Researcher: The target is a helix-turn-helix DNA binding domain protein from Julieunavirus: MSPREEVGLPKYPDVEVELLGQDGNGFGIVAKVQRALRQAGVPAAEVTAYVNEATDGDYDNLLAVTGQWITIR

The starting binder is an antibody Fv: VH: QVQLVQSGAEVKKPGESLKISCKGSGYTFTELSDGWVRQKPGKGLEWVGIIDLDVSLTRYSPSFQGLVTFSADKSSSTAYLQWSSLQASDTAIYYCARGLDESNVGTYGVWGQGTTVTVSS VL: QSVLTQPPSASGTPGQRVTISCSGGSSNIGSSDVNWYQQLPATAPKLLIYNNNQRPSGVSDRFSGSKSGTSASLAISGLQSVDEADYFCAAPQRKFMNLLFGGGTKLTVL

A model of the two together, with the target as the first chain:
């Protein structure tokens, strides 16, 4: 496990996503993060891993996974 | 200003395939998602799912998973709903809809006129 | 509860105030915002209320929404014959990130 995967550090801390009030659906959040990861040059396999992890559960899981991958502003 | 125009009514037989369209205008297609909603004759609204036309992210209602396929052509601002094998129970009006903004993608502020699909022998 | 329950019908006379209820559970209405849609006969649905109590531009202030716990309510004051329509509540199902619609309420203006 790399140093960036230690507890409390996002996997891609330099990717920052502003999450404004969302309608609780979560779809918009995943689409926004997916776009930000692609724009930062993150490999497609990693982007797919994020989408799979974020969508494998409920909304609280989605937020937790998102914070593990990128910096939420 | 923002408009969603759907393809015309369809009359099909069981087992046939079908692809219907929803063309958007008056907005940047890459900033919005298109939802799909079914309404069977005399019944209420059922969420079918949603597609982001830029990153191709899709989410299907559990009731429709594996029964329909979404696709999009970003260059023509068009979303598609597709069946590989129609059944009589697919007879309904199908609406496409657009969220208010990127923070409210599941809040449908603009609706297409609906495409009536009739499946009968 | 994974379904949103509405009364199948409601009625009132012109000028009255009518309310339409929407009952759900902790994983939908209890944890997320509620929208309301109006569907006039033979037309597409129209957004009437979003985020529990917000009106889009062009929607009369006769329409108001509220939410308490796992239930939501649409109120129509000064009832008019043009309000005769079907009304649907909607909310995300946060457990599975799906959108739910209520079964709809047919409003008759007597």
């Amino acid at each position: 496990m790399s140093p960036r995967e230690e507890v409390g550090l996002p996997k891609y801390p330099d990717v920052e996503v502003e999450l404004l009030g969302q309608d609780g659906n979560g779809f918009g959040i995943v689409a926004k993060v997916q776009r930000a990861l692609r724009q930062a040059g993150v490999p497609a396999a990693e982007v797919t891993a994020y989408v799979n992890e974020a969508t494998d559960g409920d909304y609280d899981n989605l937020l937790a996974v998102t914070g593990q991958w990128i910096t939420i502003r | 200003q923002v408009q969603l125009v759907q393809s015309g009514a369809e009359v099909k037989k069981p087992g046939e395939s079908l692809k219907i369209s929803c063309k958007g205008s008056g907005y940047t297609f890459t900033e919005l998602s298109d939802g799909w909603v079914r309404q069977k004759p005399g019944k209420g609204l059922e969420w079918v799912g949603i597609i982001d036309l830029d990153v191709s992210l899709t989410r299907y209602s559990p009731s429709f998973q594996g029964l329909v396929t979404f696709s999009a052509d970003k260059s023509s601002s068009t979303a598609y709903l597709q069946w590989s094998s129609l059944q009589a129970s697919d007879t309904a009006i199908y609406y496409c809809a657009r969220g208010l903004d990127e923070s409210n993608v599941g809040t449908y502020g603009v609706w297409g006129q609906g495409t009536t699909v009739t499946v009968s022998s | 509860q994974s379904v949103l329950t509405q009364p199948p019908s409601a009625s009132g006379t012109p000028g009255q105030r009518v309310t339409i209820s929407c009952s759900g559970g902790s994983s939908n209405i209890g944890s997320s915002d509620v929208n309301w849609y109006q569907q006039l006969p033979a037309t597409a649905p129209k957004l009437l209320i979003y985020n529990n109590n917000q009106r889009p531009s062009g929607v009369s202030d006769r329409f108001s929404g509220s939410k308490s716990g796992t239930s939501a309510s649409l109120a129509i004051s000064g009832l008019q014959s043009v309000d005769e329509a079907d009304y649907f509540c909607a909310a995300p199902q946060r457990k599975f990130m799906n959108l739910l619609f209520g079964g709809g309420t047919k409003l008759t203006v007597l």

Where do they meet?

Modeller: The structures and effects on binding here are a prediction model's presumably reasonable guesses, not measurements. Numbering is sequential along each chain; binder residues are marked VH or VL, and unmarked ones belong to the target.

In CDR-H2, VH I50, VH L57 and VH R59 gather around F27 on a target helix, while VH D52 and VH D54 form salt bridges with R35. CDR-H3 reaches D23, G28 and K32, and CDR-L3 covers G24 to G26, Y59, D60 and L62.

Researcher: Were the binder to carry VH V55W and VH L57I, how would it fare?

Modeller: Likely worse than the start. Originally, VH V55 rests against A31, Q34, R35 and R38, and VH L57 against F27, V30 and A31. The variant has no reliable pose. Tryptophan may crowd the helix, but the two replacements cannot be judged separately.

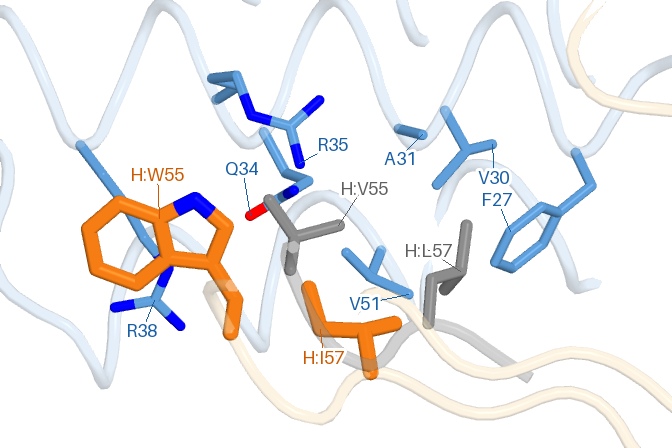
VH V55W and VH L57I, old side chains gray and new ones orange, with target residues including F27, A31 and R35 in blue. Only one of the repeated predictions is pictured each time, with dashes for its possible hydrogen bonds; the description keeps to bonds found in a majority of the models.

Researcher: What would you expect from VH S103E with VL P92W?

Modeller: Expect weaker binding. The CDR-H3 serine only skims target residues L20 to D23, whereas glutamate forms a salt bridge with K32. In CDR-L3, tryptophan keeps proline's contact with N25 but loses G24. CDR-H2 also loses packing against A31 and R35, which may outweigh the new bridge.

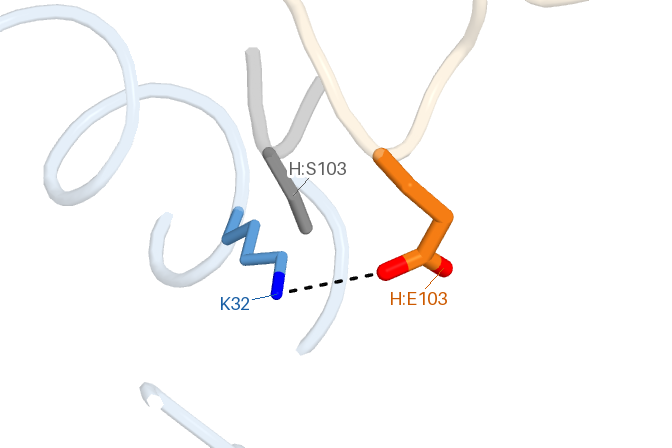
VH S103E beside target K32, with the old binder laid onto the new pose.

Researcher: Does a variant with VH N104Y and VL K95Y bind less well?

Modeller: Yes, far less well in the prediction. The original residues, in CDR-H3 and CDR-L3, only graze D23 and D58 respectively. The variant cannot be placed confidently, and those faint contacts don't explain why.

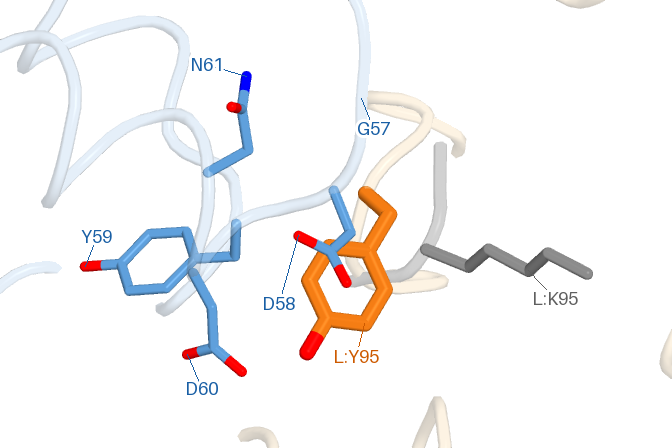
VL K95Y near target G57 to N61, with the variant laid onto the earlier pose.

Researcher: Does VH I50S weaken binding?

Modeller: Yes, predicted binding falls sharply. Isoleucine lies against the F27 ring, and with serine no dependable pose emerges. A small polar side chain probably leaves that hydrophobic ring poorly covered.

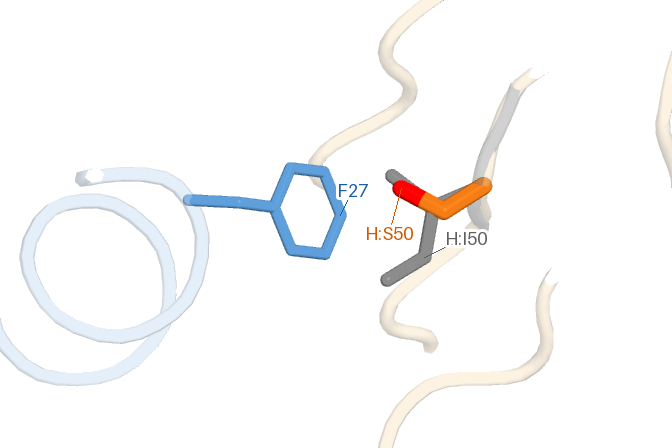
VH I50S beside target F27, with the variant laid onto the earlier pose.

Researcher: Suppose VL M97Q were introduced. What would happen?

Modeller: Binding is predicted to weaken greatly. This CDR-L3 methionine nestles against G26 and L62; with glutamine, the binder's placement is uncertain. The lengths are similar, so a polar amide presumably suits this patch less than a thioether. The start remains the working design.

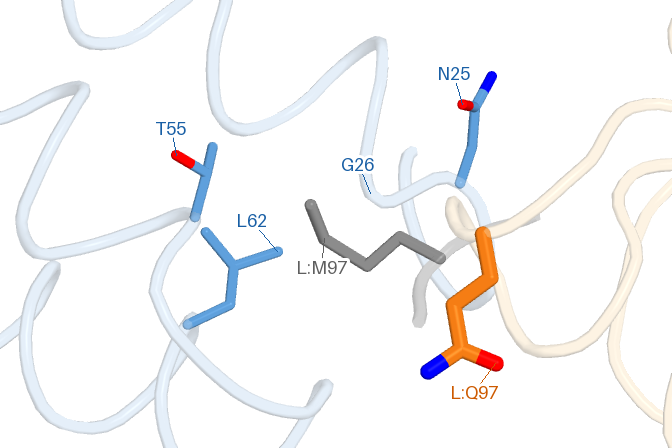
VL M97Q with target N25, G26, T55 and L62.

Researcher: How would the binder fare with VH G106F?

Modeller: Likely better, so this becomes the working design. Glycine's backbone hydrogen bond to D23 goes, and the new CDR-H3 ring only brushes F27. Elsewhere, VH D54 gains a salt bridge with R38 and VH E102 switches its bridge from K32 to R35, although framework VH K74 approaches the like-charged R38. The benefit may come from this resettling of the interface.

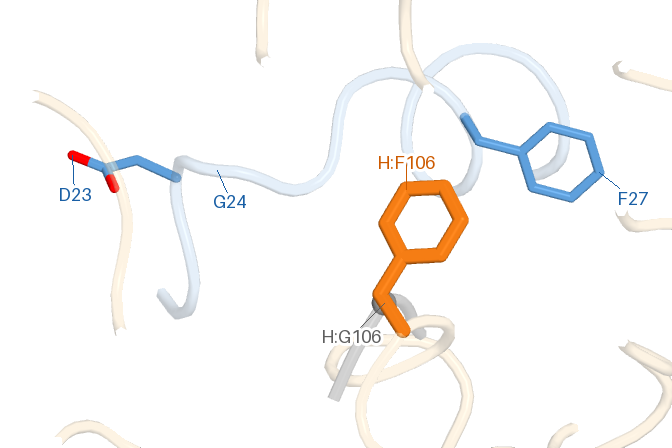
VH G106F with target D23, G24 and F27.

Researcher: What would you expect from VH S103A?

Modeller: Expect roughly unchanged binding. In the working design, the serine hydrogen-bonds to K32, while alanine just grazes G21, Q22 and D23. That bond seems dispensable, but serine stays.

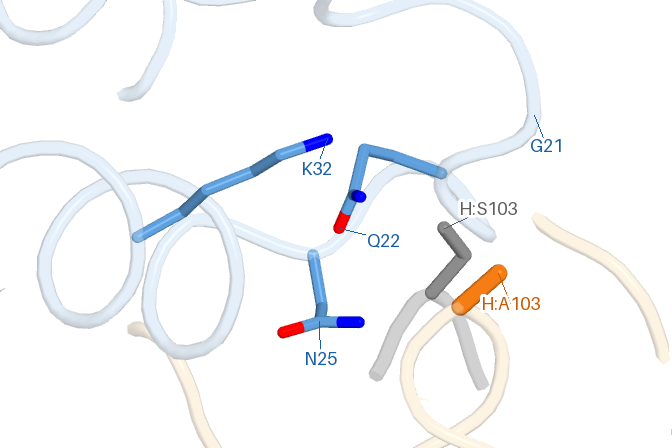
VH S103A with target G21, Q22, N25 and K32.

Researcher: Does the VH F106L variant bind less well than the working design?

Modeller: Yes, less well as modelled. Leucine leans on N25 instead of brushing F27, and CDR-L3 gains contacts with G24 and N25. These added contacts don't explain the decline. Phenylalanine stays.

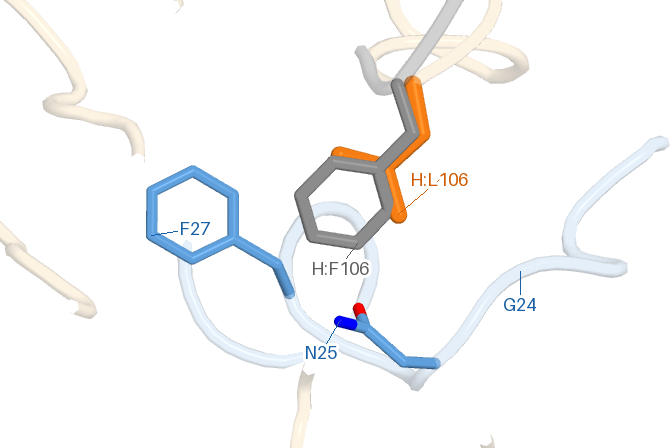
VH F106L with target G24, N25 and F27.

Researcher: Does VH L57S weaken binding?

Modeller: Yes, the predicted loss is large. Leucine covers F27, V30 and A31, a hydrophobic face of the helix that serine hardly reaches. Uncovering it is probably costly, and the salt bridge from VH D54 to R38 also disappears.

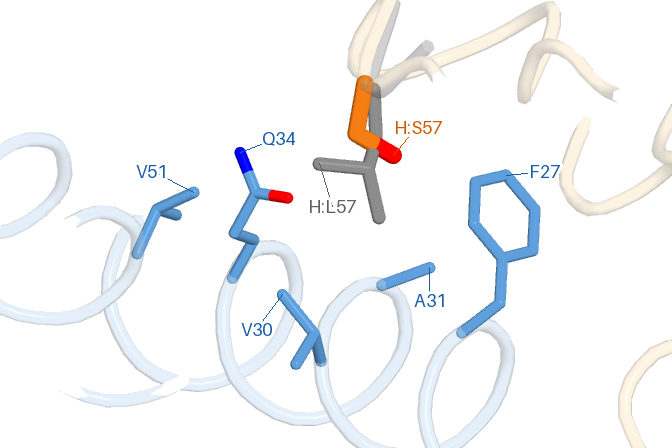
VH L57S with target F27, V30, A31, Q34 and V51.

Researcher: Suppose VH V55R were introduced. What would happen?

Modeller: Computed binding would be much weaker. Valine fits against A31, Q34 and R35, while arginine yields no trustworthy pose. A long, positive side chain plausibly meets both crowding and repulsion beside R35 and R38.

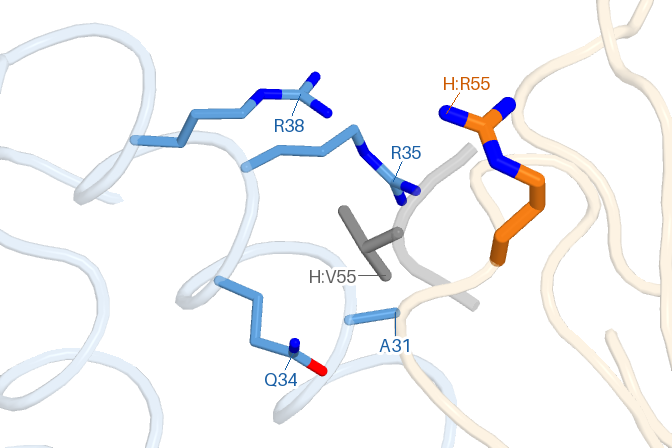
VH V55R near target A31, Q34, R35 and R38, with the variant laid onto the earlier pose.

Researcher: Were the binder to carry VH R59F and VH T107L, how would it fare?

Modeller: Likely worse than the working design. Phenylalanine keeps arginine's contact with F27 and adds G26 and T55. Neither residue at VH 107, in CDR-H3, touches the target steadily. VH D54 loses packing against R35, and VH E102 against K32, which may matter, but neither replacement can be singled out.

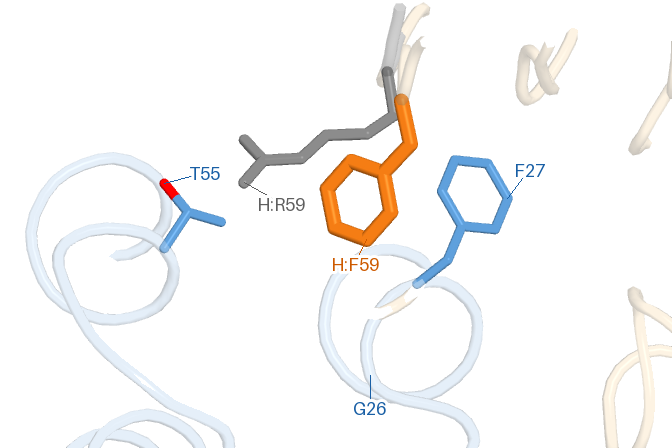
VH R59F with target G26, F27 and T55.

Researcher: What would you expect from VH V55Y with VL P92Q?

Modeller: Expect much weaker binding. The valine sits against the helix, the proline has no steady contact in the working design, and the variant finds no convincing pose. Tyrosine may be too bulky, in keeping with tryptophan and arginine there, though glutamine could contribute.

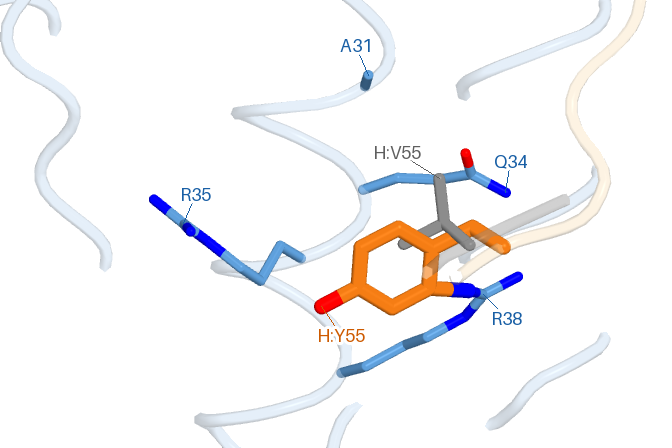
VH V55Y with target A31, Q34, R35 and R38.

Researcher: Does a variant with VH D54L and VH S103T bind less well?

Modeller: Yes, far less well by prediction, with its pose unresolved. Aspartate pairs with both R35 and R38, and serine bonds to K32. Leucine cannot form salt bridges, which is the likelier cause, although threonine's effect isn't isolated.

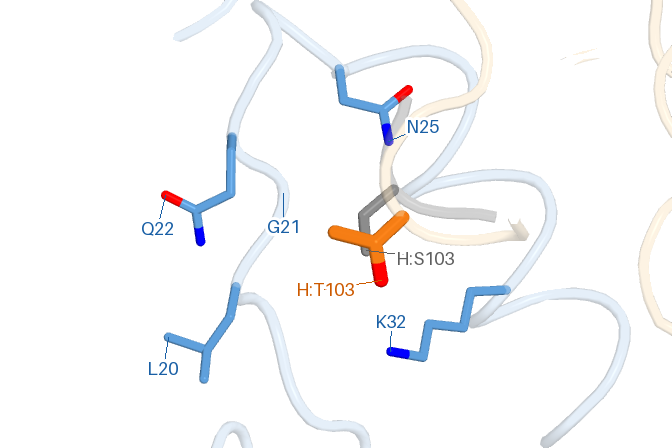
VH S103T with target L20, G21, Q22, N25 and K32.

Researcher: Does VH S103A with VL R94K weaken binding?

Modeller: No, it strengthens predicted binding, and both join the working design. Alanine gives up the K32 hydrogen bond. In CDR-L3, lysine keeps arginine's contact with G24 but loses Y59. VH E102 trades its R35 bridge for a backbone hydrogen bond to N25. Since alanine alone is neutral, lysine appears to make the difference, at least in this pairing.

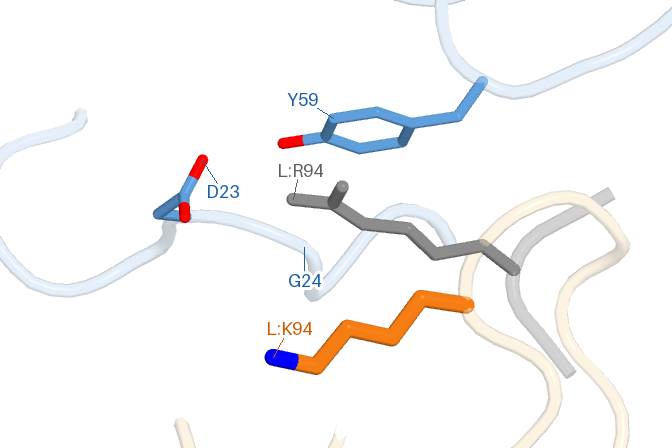
VL R94K with target D23, G24 and Y59.

Researcher: Suppose VH I51L and VH D54T were introduced. What then?

Modeller: Modelled binding would drop steeply. Either residue at VH 51, in CDR-H2, scarcely reaches F27. Threonine still touches R35 but loses the salt bridges to R35 and R38. That again suggests the negative charge matters, though here too a second replacement accompanies it.

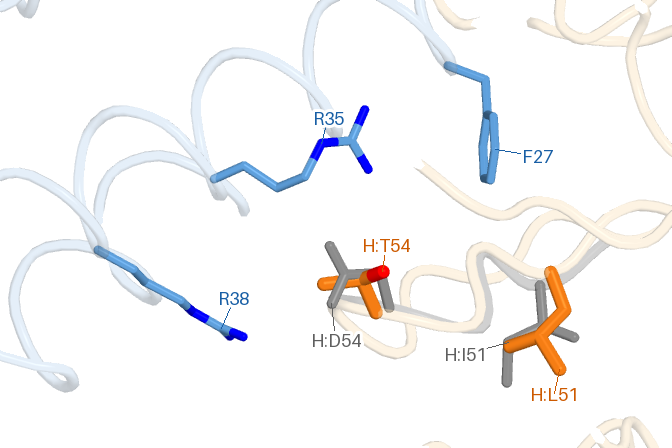
VH I51L and VH D54T with target F27, R35 and R38.

Researcher: How would the binder fare with VH I50W and VL P92E?

Modeller: Likely better, and both are carried forward. Tryptophan lies against F27 as isoleucine does, offering a broader, aromatic surface. Glutamate hydrogen-bonds to N25, where proline has no steady contact. CDR-H3 also gains packing against G28 and N25, and VL K94 against Y59, while CDR-H2 loses some. Either replacement, or both, could be responsible.

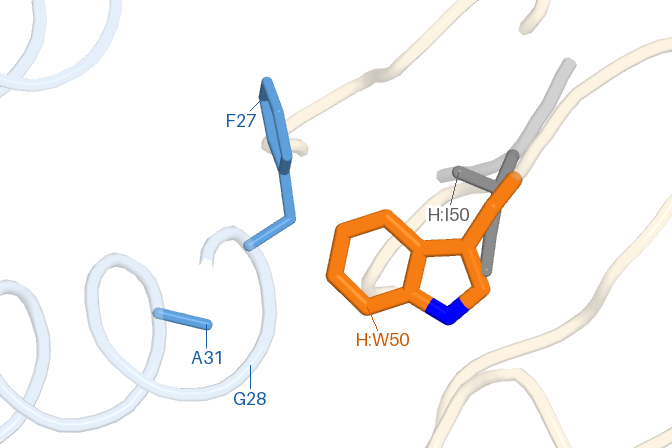
VH I50W with target F27, G28 and A31.

Researcher: What would you expect from VL K94H?

Modeller: Expect much weaker binding. Lysine now hydrogen-bonds to the backbone of D23 and G24 and lies along D23 and Y59. Histidine touches G24 and Y59 without those bonds, perhaps lacking the reach and steady charge. Neighbouring VL K95 also loses its D58 contact and backbone bond with Y59. Lysine stays.

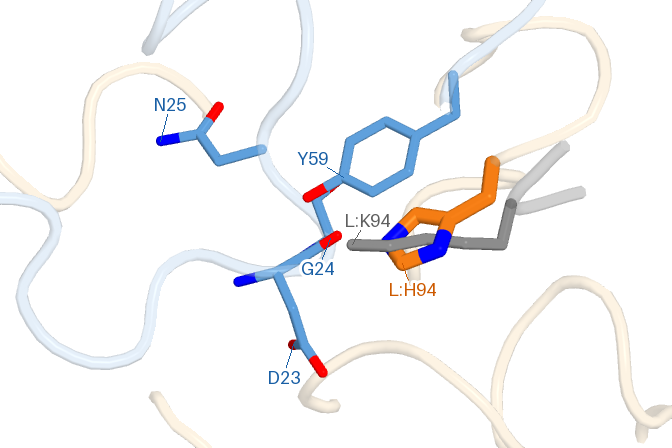
VL K94H with target D23, G24, N25 and Y59.

Researcher: Which design comes out best overall?

Modeller: The one carrying VH I50W, VH S103A, VH G106F, VL P92E and VL R94K. It is predicted to bind far better than the start, with a confidently modelled interface: VH: QVQLVQSGAEVKKPGESLKISCKGSGYTFTELSDGWVRQKPGKGLEWVGWIDLDVSLTRYSPSFQGLVTFSADKSSSTAYLQWSSLQASDTAIYYCARGLDEANVFTYGVWGQGTTVTVSS VL: QSVLTQPPSASGTPGQRVTISCSGGSSNIGSSDVNWYQQLPATAPKLLIYNNNQRPSGVSDRFSGSKSGTSASLAISGLQSVDEADYFCAAEQKKFMNLLFGGGTKLTVL

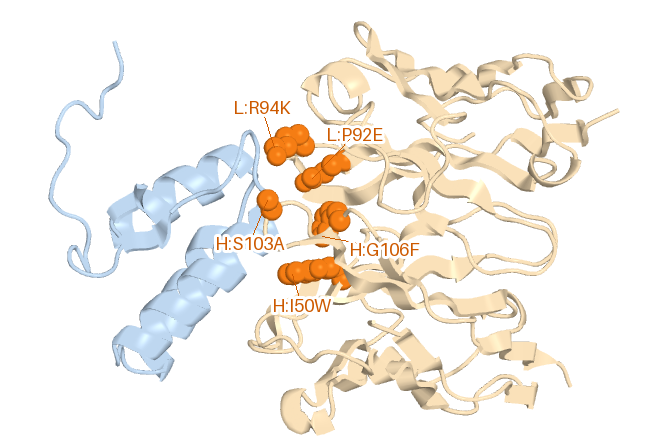
The final complex, target pale blue and binder pale orange, with side chains that differ from the start as orange spheres.

Researcher: What does this target want from a binder?

Modeller: The predictions favor hydrophobic cover for F27, V30 and A31, from a large nonpolar residue at VH 50 and leucine at VH 57. They favor aspartates at VH 52 and VH 54 facing the helix's arginines, with compact valine at VH 55. Phenylalanine is preferred at VH 106, though its contacts don't show why.

In CDR-L3, they favor lysine at VL 94 for the D23 and G24 backbone, and methionine at VL 97 against G26 and L62. Glutamate at VL 92 fits beside N25, although its own contribution is unknown.

They disfavor polar replacements at VH 50, VH 57 and VL 97, histidine at VL 94, bulk or positive charge at VH 55, and probably loss of the negative charge at VH 54.